# Design review: an antibody Fv against Bacteroidales thioredoxin

A tryptophan just ahead of the Cys-Gly-Pro-Cys motif is the most distinctive residue of this site on the target, a Bacteroidales thioredoxin. Every structure and binding effect described here is inferred by computation, and none is measured.

Target sequence: MEKFEEFINSETPVLVDYFAAWCGPCKMMHPILDELKERLGDKVRILKIDVDVPANRQSVYAYQIQSVPTLMLFKKGRMLWRQSGVVRVPRLEEIIKPYLAS

Starting Fv: VH: EVQLVESGGGLVQPGGSLRLSCAASGFTVSFSIMHWVRQAPGKGLEWVGWIYALFGLTDYADSVKGRFTISADTSKNTAYLQMNSLRAEDTAVYYCARFFGHVDYWGQGTLVTVSS VL: DIQMTQSPSSLSASVGDRVTITCRASQDIDKYLAWYQQKPGKAPKLLIYSADYLESGVPSRFSGSGSGTDFTLTISSLQPEDFATYYCQQHGSARLTFGQGTKVEIK

The predicted pose of the binder on its target:
């Protein structure tokens, strides 16, 4: 939980992906997040959270994560956006763009 | 509170068809991976298949592939198991279950008996 | 598919006994293993996931251990309400597989 809070307090937007190791839809997110990171570079940080790792349970409960994948966008500790399910690059860029530093 | 309630079980002849329902509350079915698992009388648990309704994704155990179809109705928050070409070995209690990295909630089950 | 083998298939024990059930996976599943309790006529109930993480509301006399291919469920002091069938289940692949079950009977 302390490391989770350190990541989301970042001045750089942090995209959080809650996933499970053996979740088909979650596997669809891997190449999407890779492409997004290639496009945005250091302007976005990506944090992947395995819901079956006990250290991650506190954030799963705190944000009431009930399905995988679930995506959240943070900057300076504030949740800016949340969506359940797979989300593709064009939509993610649209969501993140307003919060990028110039 | 998460709840899963199966219904639609009953007696059916070999070669017949039956549709089971899994009504859910406390979470959104279409954003979740839902499993069907069955248990023949006096036997262990056998995975049947899963659905991720948001993207229409499914997978099935080899023993039922081509005969069973899993679907969901978002407006009713309900998953379905359509069973066709039923055989005696399909006799079992059928459970629906929610996946969240692991199966964390089960319904009470509904009995399907395939007999002449 | 990943085959799960439980041992023993059944056992008899007295109230207060320490009970141990083992589960072996046919391949490395890291710590992605769950344990369920099932009483006659009831749905399975989750006890443990990720090999050793106790589900909320489950008594502390239940514990799990192991990683890789070999896993253990332990009941430290068996209670009358613990007579049931126990199943292991791997959650390290998309196609779920279960052990054949271990029936625990009270003497």
């Amino acid at each position: 939980m302390e490391k989770f809070e350190e990541f989301i307090n970042s001045e750089t937007p942090v995209l959080v992906d809650y996933f499970a190791a053996w979740c088909g839809p979650c596997k669809m997110m891997h190449p999407i997040l890779d492409e997004l990171k290639e496009r945005l570079g250091d302007k976005v940080r990506i944090l992947k959270i395995d819901v079956d790792v006990p250290a991650n349970r506190q954030s799963v409960y705190a944000y009431q994560i009930q399905s995988v994948p679930t995506l959240m966008l943070f900057k300076k500790g504030r949740m800016l956006w949340r969506q359940s399910g797979v989300v593709r690059v064009p939509r993610l860029e649209e969501i993140i763009k307003p919060y990028l530093a110039s | 509170e998460v709840q899963l309630v199966e219904s639609g079980g009953g007696l059916v002849q070999p070669g017949g068809s039956l549709r089971l329902s899994c009504a859910a509350s406390g979470f959104t079915v279409s954003f979740s991976i839902m499993h069907w698992v069955r248990q023949a009388p006096g036997k262990g648990l056998e995975w049947v298949g899963w659905i991720y309704a948001l993207f229409g994704l499914t997978d099935y155990a080899d023993s039922v592939k081509g005969r069973f179809t899993i679907s969901a109705d978002t407006s009713k928050n309900t998953a379905y198991l359509q069973m066709n070409s039923l055989r005696a070995e399909d006799t079992a209690v059928y459970y629906c279950a929610r996946f969240f990295g692991h199966v964390d909630y089960w319904g009470q089950g509904t009995l399907v008996t395939v007999s002449s | 598919d990943i085959q799960m083998t439980q041992s023993p298939s059944s056992l008899s024990a007295s109230v207060g006994d320490r009970v141990t059930i083992t589960c072996r996976a046919s391949q490395d599943i890291d710590k992605y293993l769950a344990w369920y309790q099932q009483k006659p006529g009831k749905a399975p109930k989750l006890l443990i996931y990720s090999a050793d993480y106790l589900e909320s509301g489950v008594p502390s006399r239940f514990s799990g251990s192991g990683s890789g291919t070999d896993f253990t469920l332990t009941i430290s002091s068996l209670q009358p309400e613990d007579f049931a069938t126990y199943y292991c289940q791997q959650h390290g692949s998309a196609r779920l597989t279960f052990g054949q079950g271990t029936k625990v009977e009270i003497k």

Numbering is sequential along each chain and follows no antibody scheme. Binder residues are marked heavy-chain or light-chain, and each trial is built on, and compared with, the best design so far.

1. The predicted consequence of heavy-chain p.Ser32Thr/p.Gly101Lys is weakened binding. The CDR-H1 serine only grazes target Gln66 and Ser67, and the CDR-H3 glycine lies near target Ala20, Val51 and Asp52. The variant has no reliable pose. A lysine may not fit where the glycine sits, but neither swap is tested alone, and both are dropped.

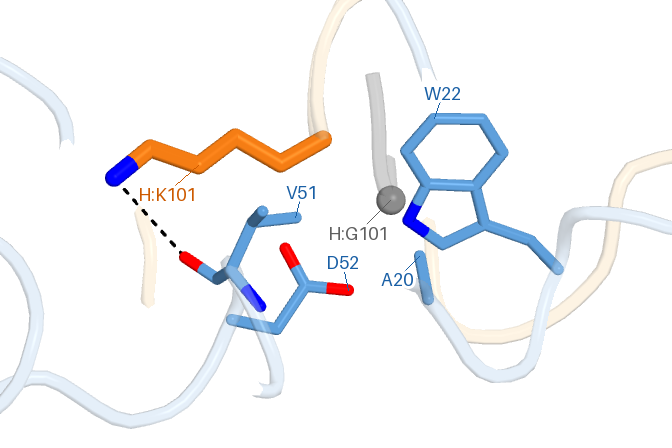
Heavy-chain p.Gly101Lys, with the old residue gray and the new one orange, beside target Ala20, Trp22, Val51 and Asp52 in blue. Here and below, any dashes link polar atoms that lie close in one sampled model; the text follows the consensus of the predictions, so the two can differ.

2. Heavy-chain p.His102Gly with light-chain p.Tyr32Lys seems to hurt predicted binding. The CDR-H3 histidine hydrogen-bonds to target Asp52, while the CDR-L1 tyrosine hydrogen-bonds to target Asp50 and rests against Ala21 and Asp52. Changing two partners of this acidic patch together may be too disruptive, though the variant cannot be placed with confidence. The starting design stays.

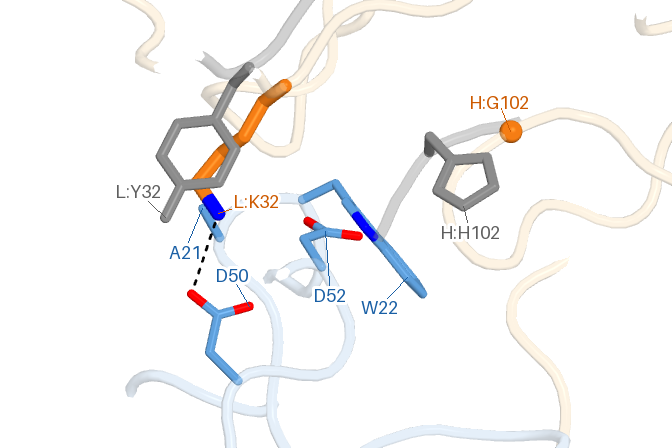
Light-chain p.Tyr32Lys and heavy-chain p.His102Gly, with target Ala21, Trp22, Asp50 and Asp52.

3. The modelled grip of the heavy-chain p.Tyr52His/p.Phe99Thr variant loosens. Beforehand, the CDR-H2 tyrosine lies against target Pro25 and the CDR-H3 phenylalanine against target Ala20. Both replacements are smaller and more polar, so lost nonpolar contact is plausible, but there is no dependable pose to confirm it. Neither is kept.

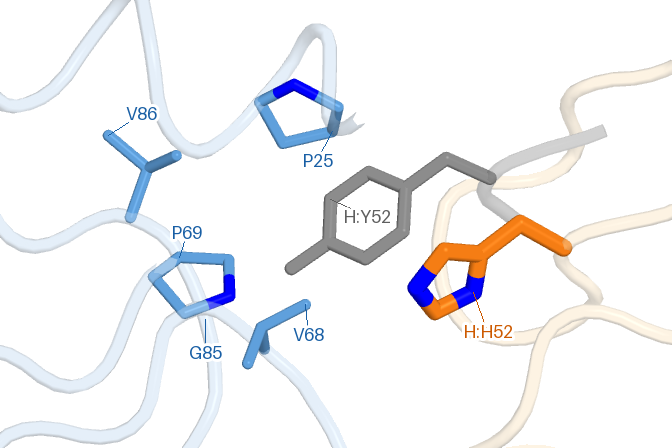
Heavy-chain p.Tyr52His, with target Pro25, Val68, Pro69, Gly85 and Val86.

4. If light-chain p.Tyr32Lys is introduced alone, the computed verdict is essentially no change. The lysine forms a salt bridge with target Asp50 in place of the hydrogen bond and still touches Asp52. The pose shifts, with gains and losses that may cancel: heavy-chain Ile33 reaches target Trp22, for example, while heavy-chain Phe31 leaves target Ser84. The swap is not adopted, but it suggests that the loss in trial 2 involves removing heavy-chain His102.

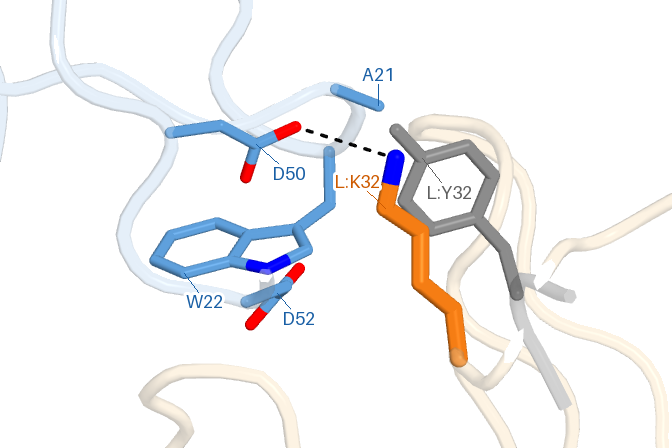
Light-chain p.Tyr32Lys, with target Ala21, Trp22, Asp50 and Asp52.

5. The expected consequence of heavy-chain p.Phe31Asn with light-chain p.Gly92Tyr is preserved binding. In a shifted pose, the CDR-H1 asparagine gives up the ring's contact with target Ser84 and only brushes Gln66 and Ser67. The CDR-L3 tyrosine keeps a backbone hydrogen bond to target Trp22 and adds contact with Ala21. One change may offset the other, and the starting design stays.

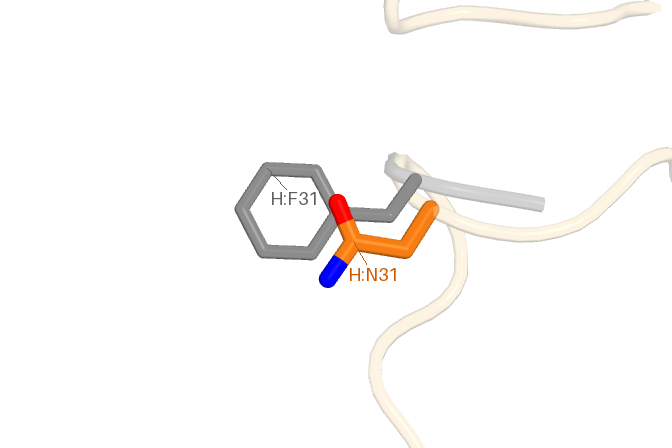
Heavy-chain p.Phe31Asn, with the old binder laid onto the new pose and no target residue near enough to draw.

6. Heavy-chain p.Leu54Ala with light-chain p.Ala94Arg appears to hurt modelled binding. The CDR-H2 leucine skims target Gly85 and Val86, and the CDR-L3 alanine skims target Trp22. Such light contacts explain little, and the variant has no trustworthy pose, although a long, charged arginine could crowd the tryptophan. Both swaps are discarded.

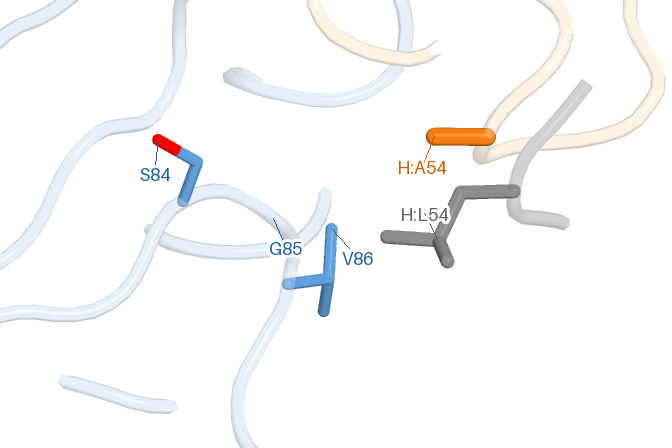
Heavy-chain p.Leu54Ala, with target Ser84, Gly85 and Val86.

7. The predicted grip of the heavy-chain p.Ile33His/p.Leu57Met variant tightens. In CDR-H1, the isoleucine's contact with target Pro25 gives way to a histidine against target Trp22. In CDR-H2, the flexible methionine settles on Pro25, which the leucine hardly reaches. The pose shifts, bringing heavy-chain Phe99 onto target Trp22 and heavy-chain Phe55 onto target Pro69 and Gly85, at the cost of contacts with target Met28, Val60 and Ser84. Better coverage of the tryptophan may explain the gain, which belongs to the pair. This becomes the best design so far.

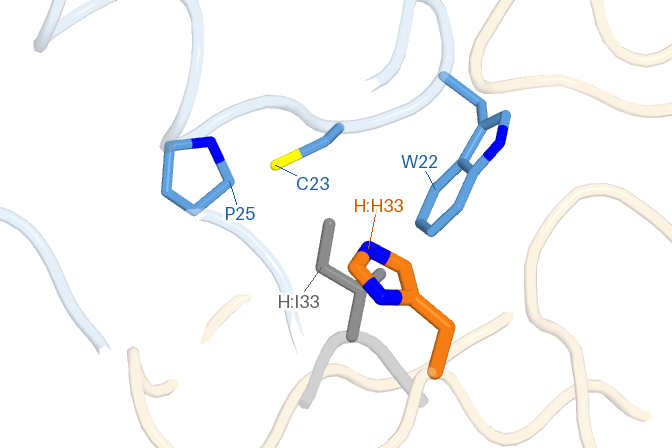
Heavy-chain p.Ile33His, with target Trp22, Cys23 and Pro25.

8. The computed consequence of heavy-chain p.Phe99Ser with light-chain p.Tyr49Ala is weakened binding. The serine still meets target Trp22, but offers much less surface than a ring. The framework tyrosine lies along target Arg57, which the alanine scarcely reaches. Either lost aromatic could be responsible, and neither swap is kept.

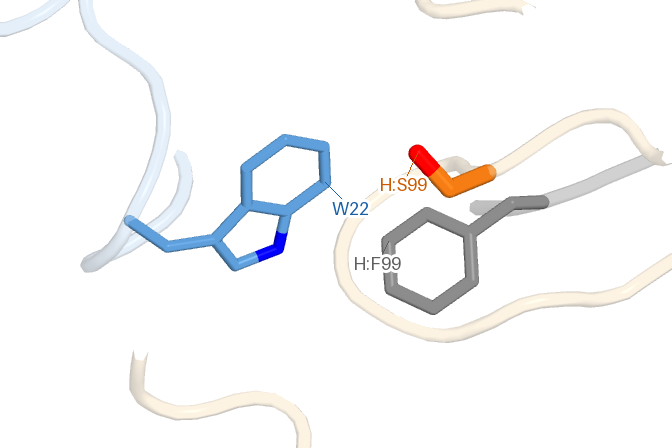
Heavy-chain p.Phe99Ser, with target Trp22.

9. Heavy-chain p.Phe100Ser seems to hurt predicted binding severely. This CDR-H3 ring nestles among target Trp22, Val51, Ile65, Gln66, Ser67 and Val68, and without it no credible pose emerges. Because the swap comes alone, the loss belongs to this position. A small polar serine probably leaves a largely hydrophobic pocket unfilled, and the phenylalanine stays.

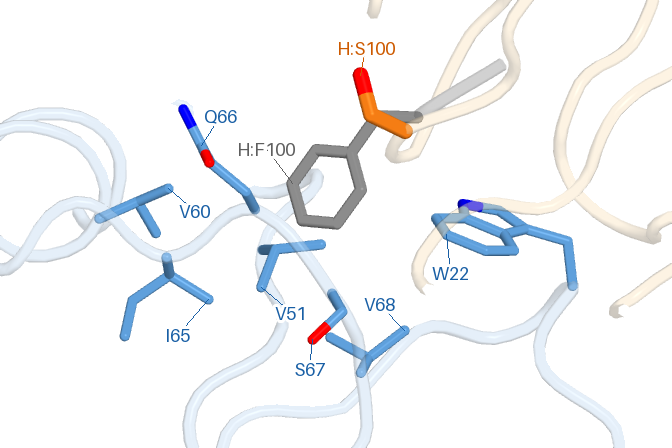
Heavy-chain p.Phe100Ser laid onto the earlier pose, with target Trp22, Val51, Val60, Ile65, Gln66, Ser67 and Val68.

10. The modelled grip of the heavy-chain p.His33Phe/p.Phe99Tyr variant loosens greatly. Both original side chains press against target Trp22, and both replacements are larger. The space around the tryptophan may not admit a bigger ring or an added hydroxyl, but the variant's placement is too uncertain to tell. Both are dropped.

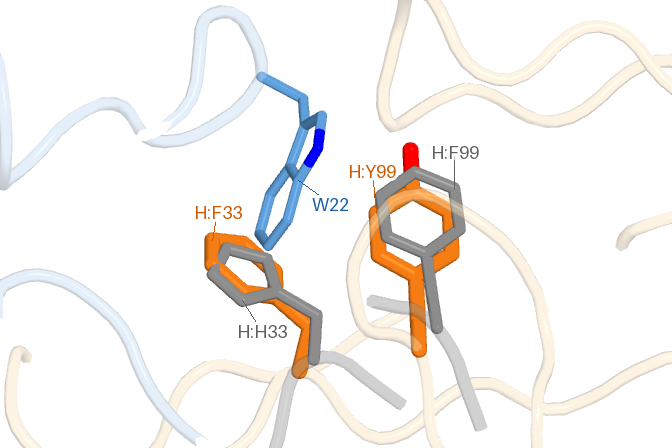
Heavy-chain p.His33Phe/p.Phe99Tyr, with target Trp22.

11. If light-chain p.Gly92Asn is introduced, the predicted verdict is improvement. Glycine and asparagine alike only graze target Ala21 and Trp22, so the local contacts do not explain the gain. The one new contact lies elsewhere, between heavy-chain Phe55 and target Val68. The swap joins the best design so far.

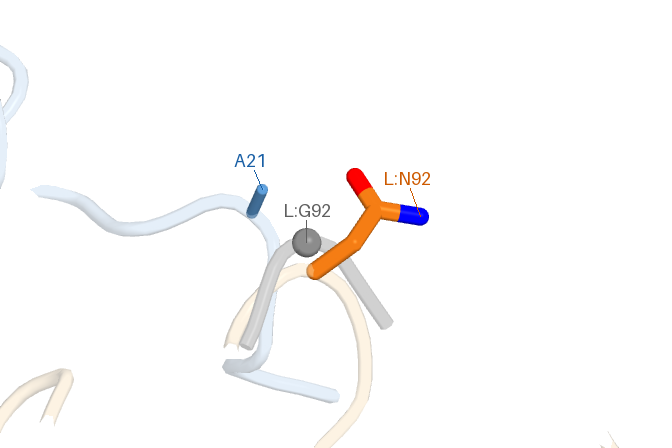
Light-chain p.Gly92Asn, with target Ala21.

12. The expected consequence of light-chain p.Tyr32Lys/p.Asn92Gly is strengthened binding. The tyrosine touches target Ala21, Asp50 and Asp52 and hydrogen-bonds to Asp50, whereas the lysine only rests against Asp52, without a salt bridge. The restored glycine makes no lasting contact. As the pose shifts, heavy-chain Phe31 gains target Ser84 and Gly85, heavy-chain His33 gains target Cys23, and heavy-chain Tyr52 loses target Ser67 and Val68. Both swaps are carried forward, leaving the lysine as the only difference from the trial 7 design. Since it is neutral in trial 4, its benefit seems to depend on the two heavy-chain swaps.

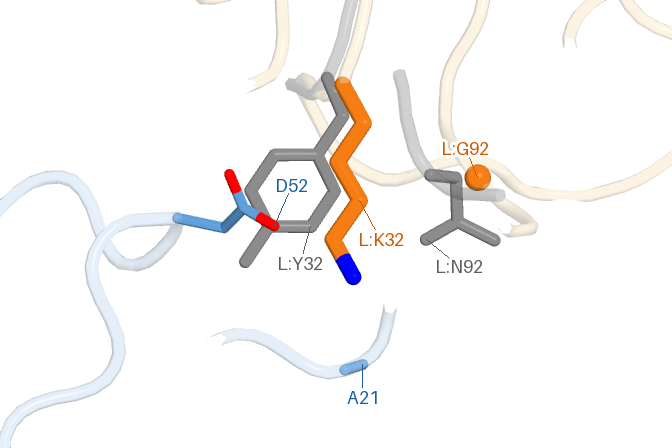
Light-chain p.Tyr32Lys/p.Asn92Gly beside target Ala21 and Asp52, with the old binder laid onto the new pose.

13. Heavy-chain p.Phe99Ala with light-chain p.Ala94Ser appears to hurt computed binding badly. The light-chain serine keeps its predecessor's contact with target Trp22, but the heavy-chain alanine loses the ring's hold on it. Light-chain His91 also loses its hydrogen bond to target Asp52. The missing ring is the likelier cause, though it is not isolated. Neither swap is kept.

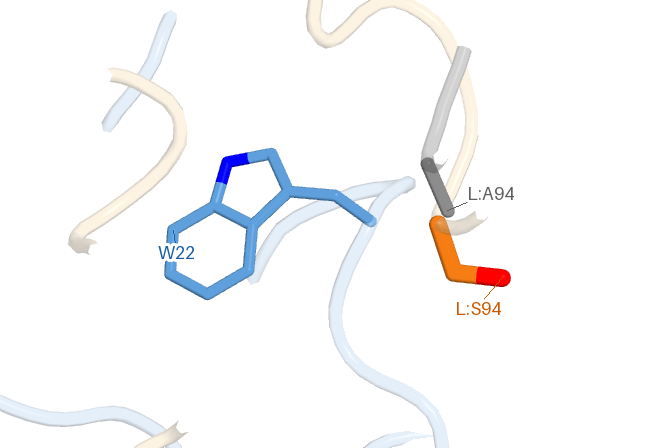
Light-chain p.Ala94Ser, with target Trp22.

14. The predicted grip of the light-chain p.Ser93Thr variant loosens. The CDR-L3 serine has no consistent target contact, and the threonine merely brushes target Trp22. The contacts do not account for the loss, although a branched side chain might alter the loop's shape. The serine stays.

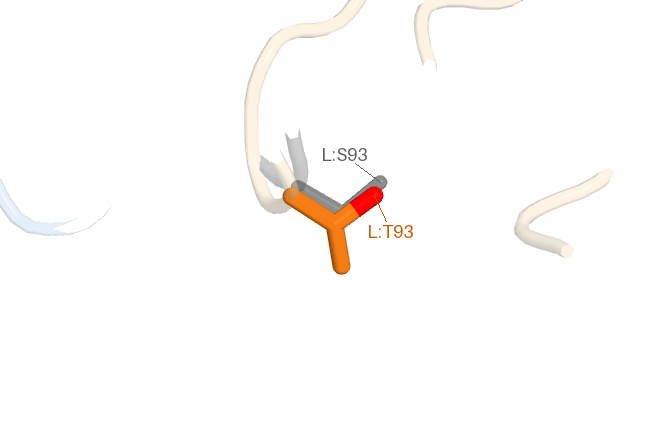
Light-chain p.Ser93Thr, with no target residue near enough to draw.

15. If heavy-chain p.Phe55Trp and light-chain p.His91Asn are introduced, the modelled verdict is impairment. The bulkier CDR-H2 ring keeps target Met28 and Val86 but loses Pro25. The CDR-L3 asparagine preserves the hydrogen bond to target Asp52 and adds contact with Trp22, while light-chain Lys32 gains a salt bridge to target Asp50. Poorer packing may outweigh these gains, since heavy-chain Phe31 also leaves target Gly85 and heavy-chain Phe100 leaves target Val60. Both swaps are dropped.

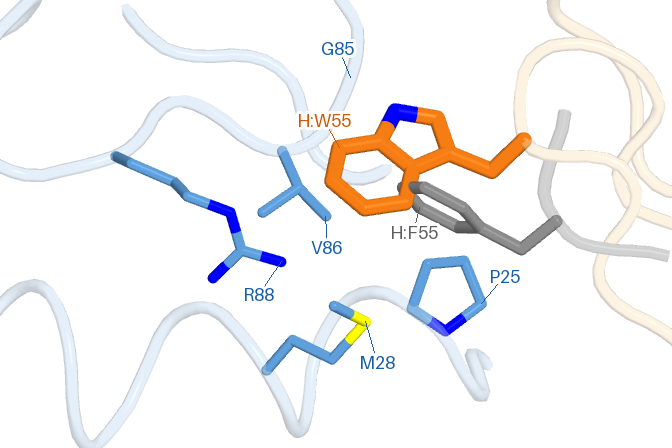
Heavy-chain p.Phe55Trp, with target Pro25, Met28, Gly85, Val86 and Arg88.

16. The predicted consequence of heavy-chain p.Phe99Trp with light-chain p.Tyr53Lys is greatly weakened binding. The phenylalanine sits against target Trp22 and the CDR-L2 tyrosine against target Arg57. An indole may be too large for the first spot, and a lysine may repel the arginine at the second, but no reliable pose supports either idea. Neither swap is kept.

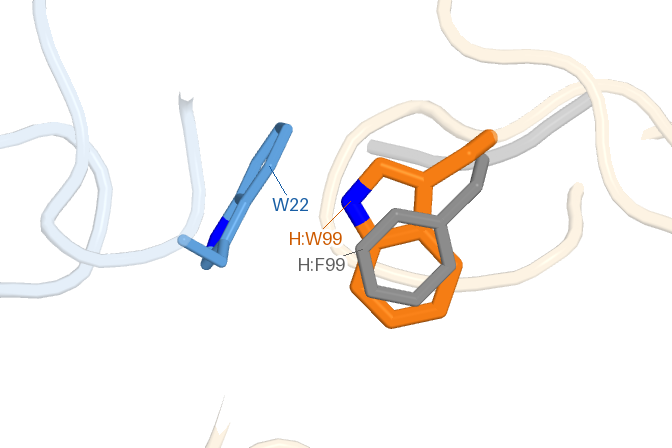
Heavy-chain p.Phe99Trp laid onto the earlier pose, with target Trp22.

The best design overall comes from trial 12 and carries heavy-chain p.Ile33His/p.Leu57Met with light-chain p.Tyr32Lys. It is predicted to bind far better than the starting Fv, and its interface is modelled with confidence.

Final Fv: VH: EVQLVESGGGLVQPGGSLRLSCAASGFTVSFSHMHWVRQAPGKGLEWVGWIYALFGMTDYADSVKGRFTISADTSKNTAYLQMNSLRAEDTAVYYCARFFGHVDYWGQGTLVTVSS VL: DIQMTQSPSSLSASVGDRVTITCRASQDIDKKLAWYQQKPGKAPKLLIYSADYLESGVPSRFSGSGSGTDFTLTISSLQPEDFATYYCQQHGSARLTFGQGTKVEIK

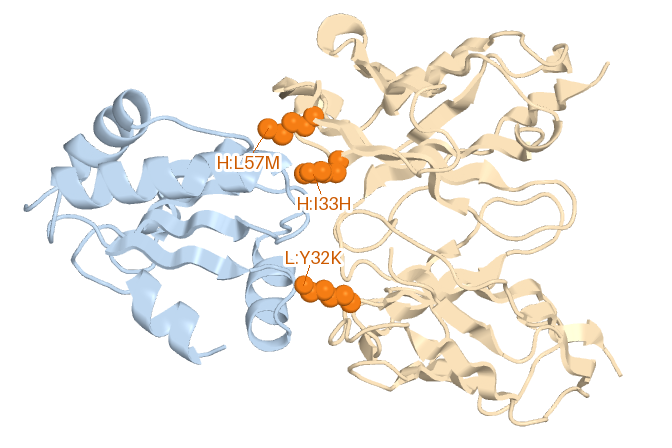
The whole final complex, with the target pale blue, the binder pale orange and the side chains that differ from the start as orange spheres.

The predictions favor a binder that surrounds target Trp22 and fills the hydrophobic pocket beside it. Heavy-chain Phe100 occupies that pocket and is the best-supported anchor. Heavy-chain His33 and Phe99 and light-chain Ala94 also meet the tryptophan. Every variant replacing heavy-chain Phe99, with something smaller or larger, fares worse, although each carries a second swap. Around target Pro25 and Met28, the favored design uses aromatic or flexible nonpolar side chains: heavy-chain Tyr52, Phe55 and Met57.

On the polar side, the favored design meets target Asp52 with a hydrogen bond from light-chain His91 and with light-chain Lys32, which helps once the heavy-chain pair is present. Light-chain Tyr53 lays an aromatic ring against target Arg57. The predictions argue against a small polar residue at heavy-chain position 100 and against threonine at light-chain position 93. More tentatively, they discourage resizing the rings around target Trp22 or removing the tyrosines near target Arg57.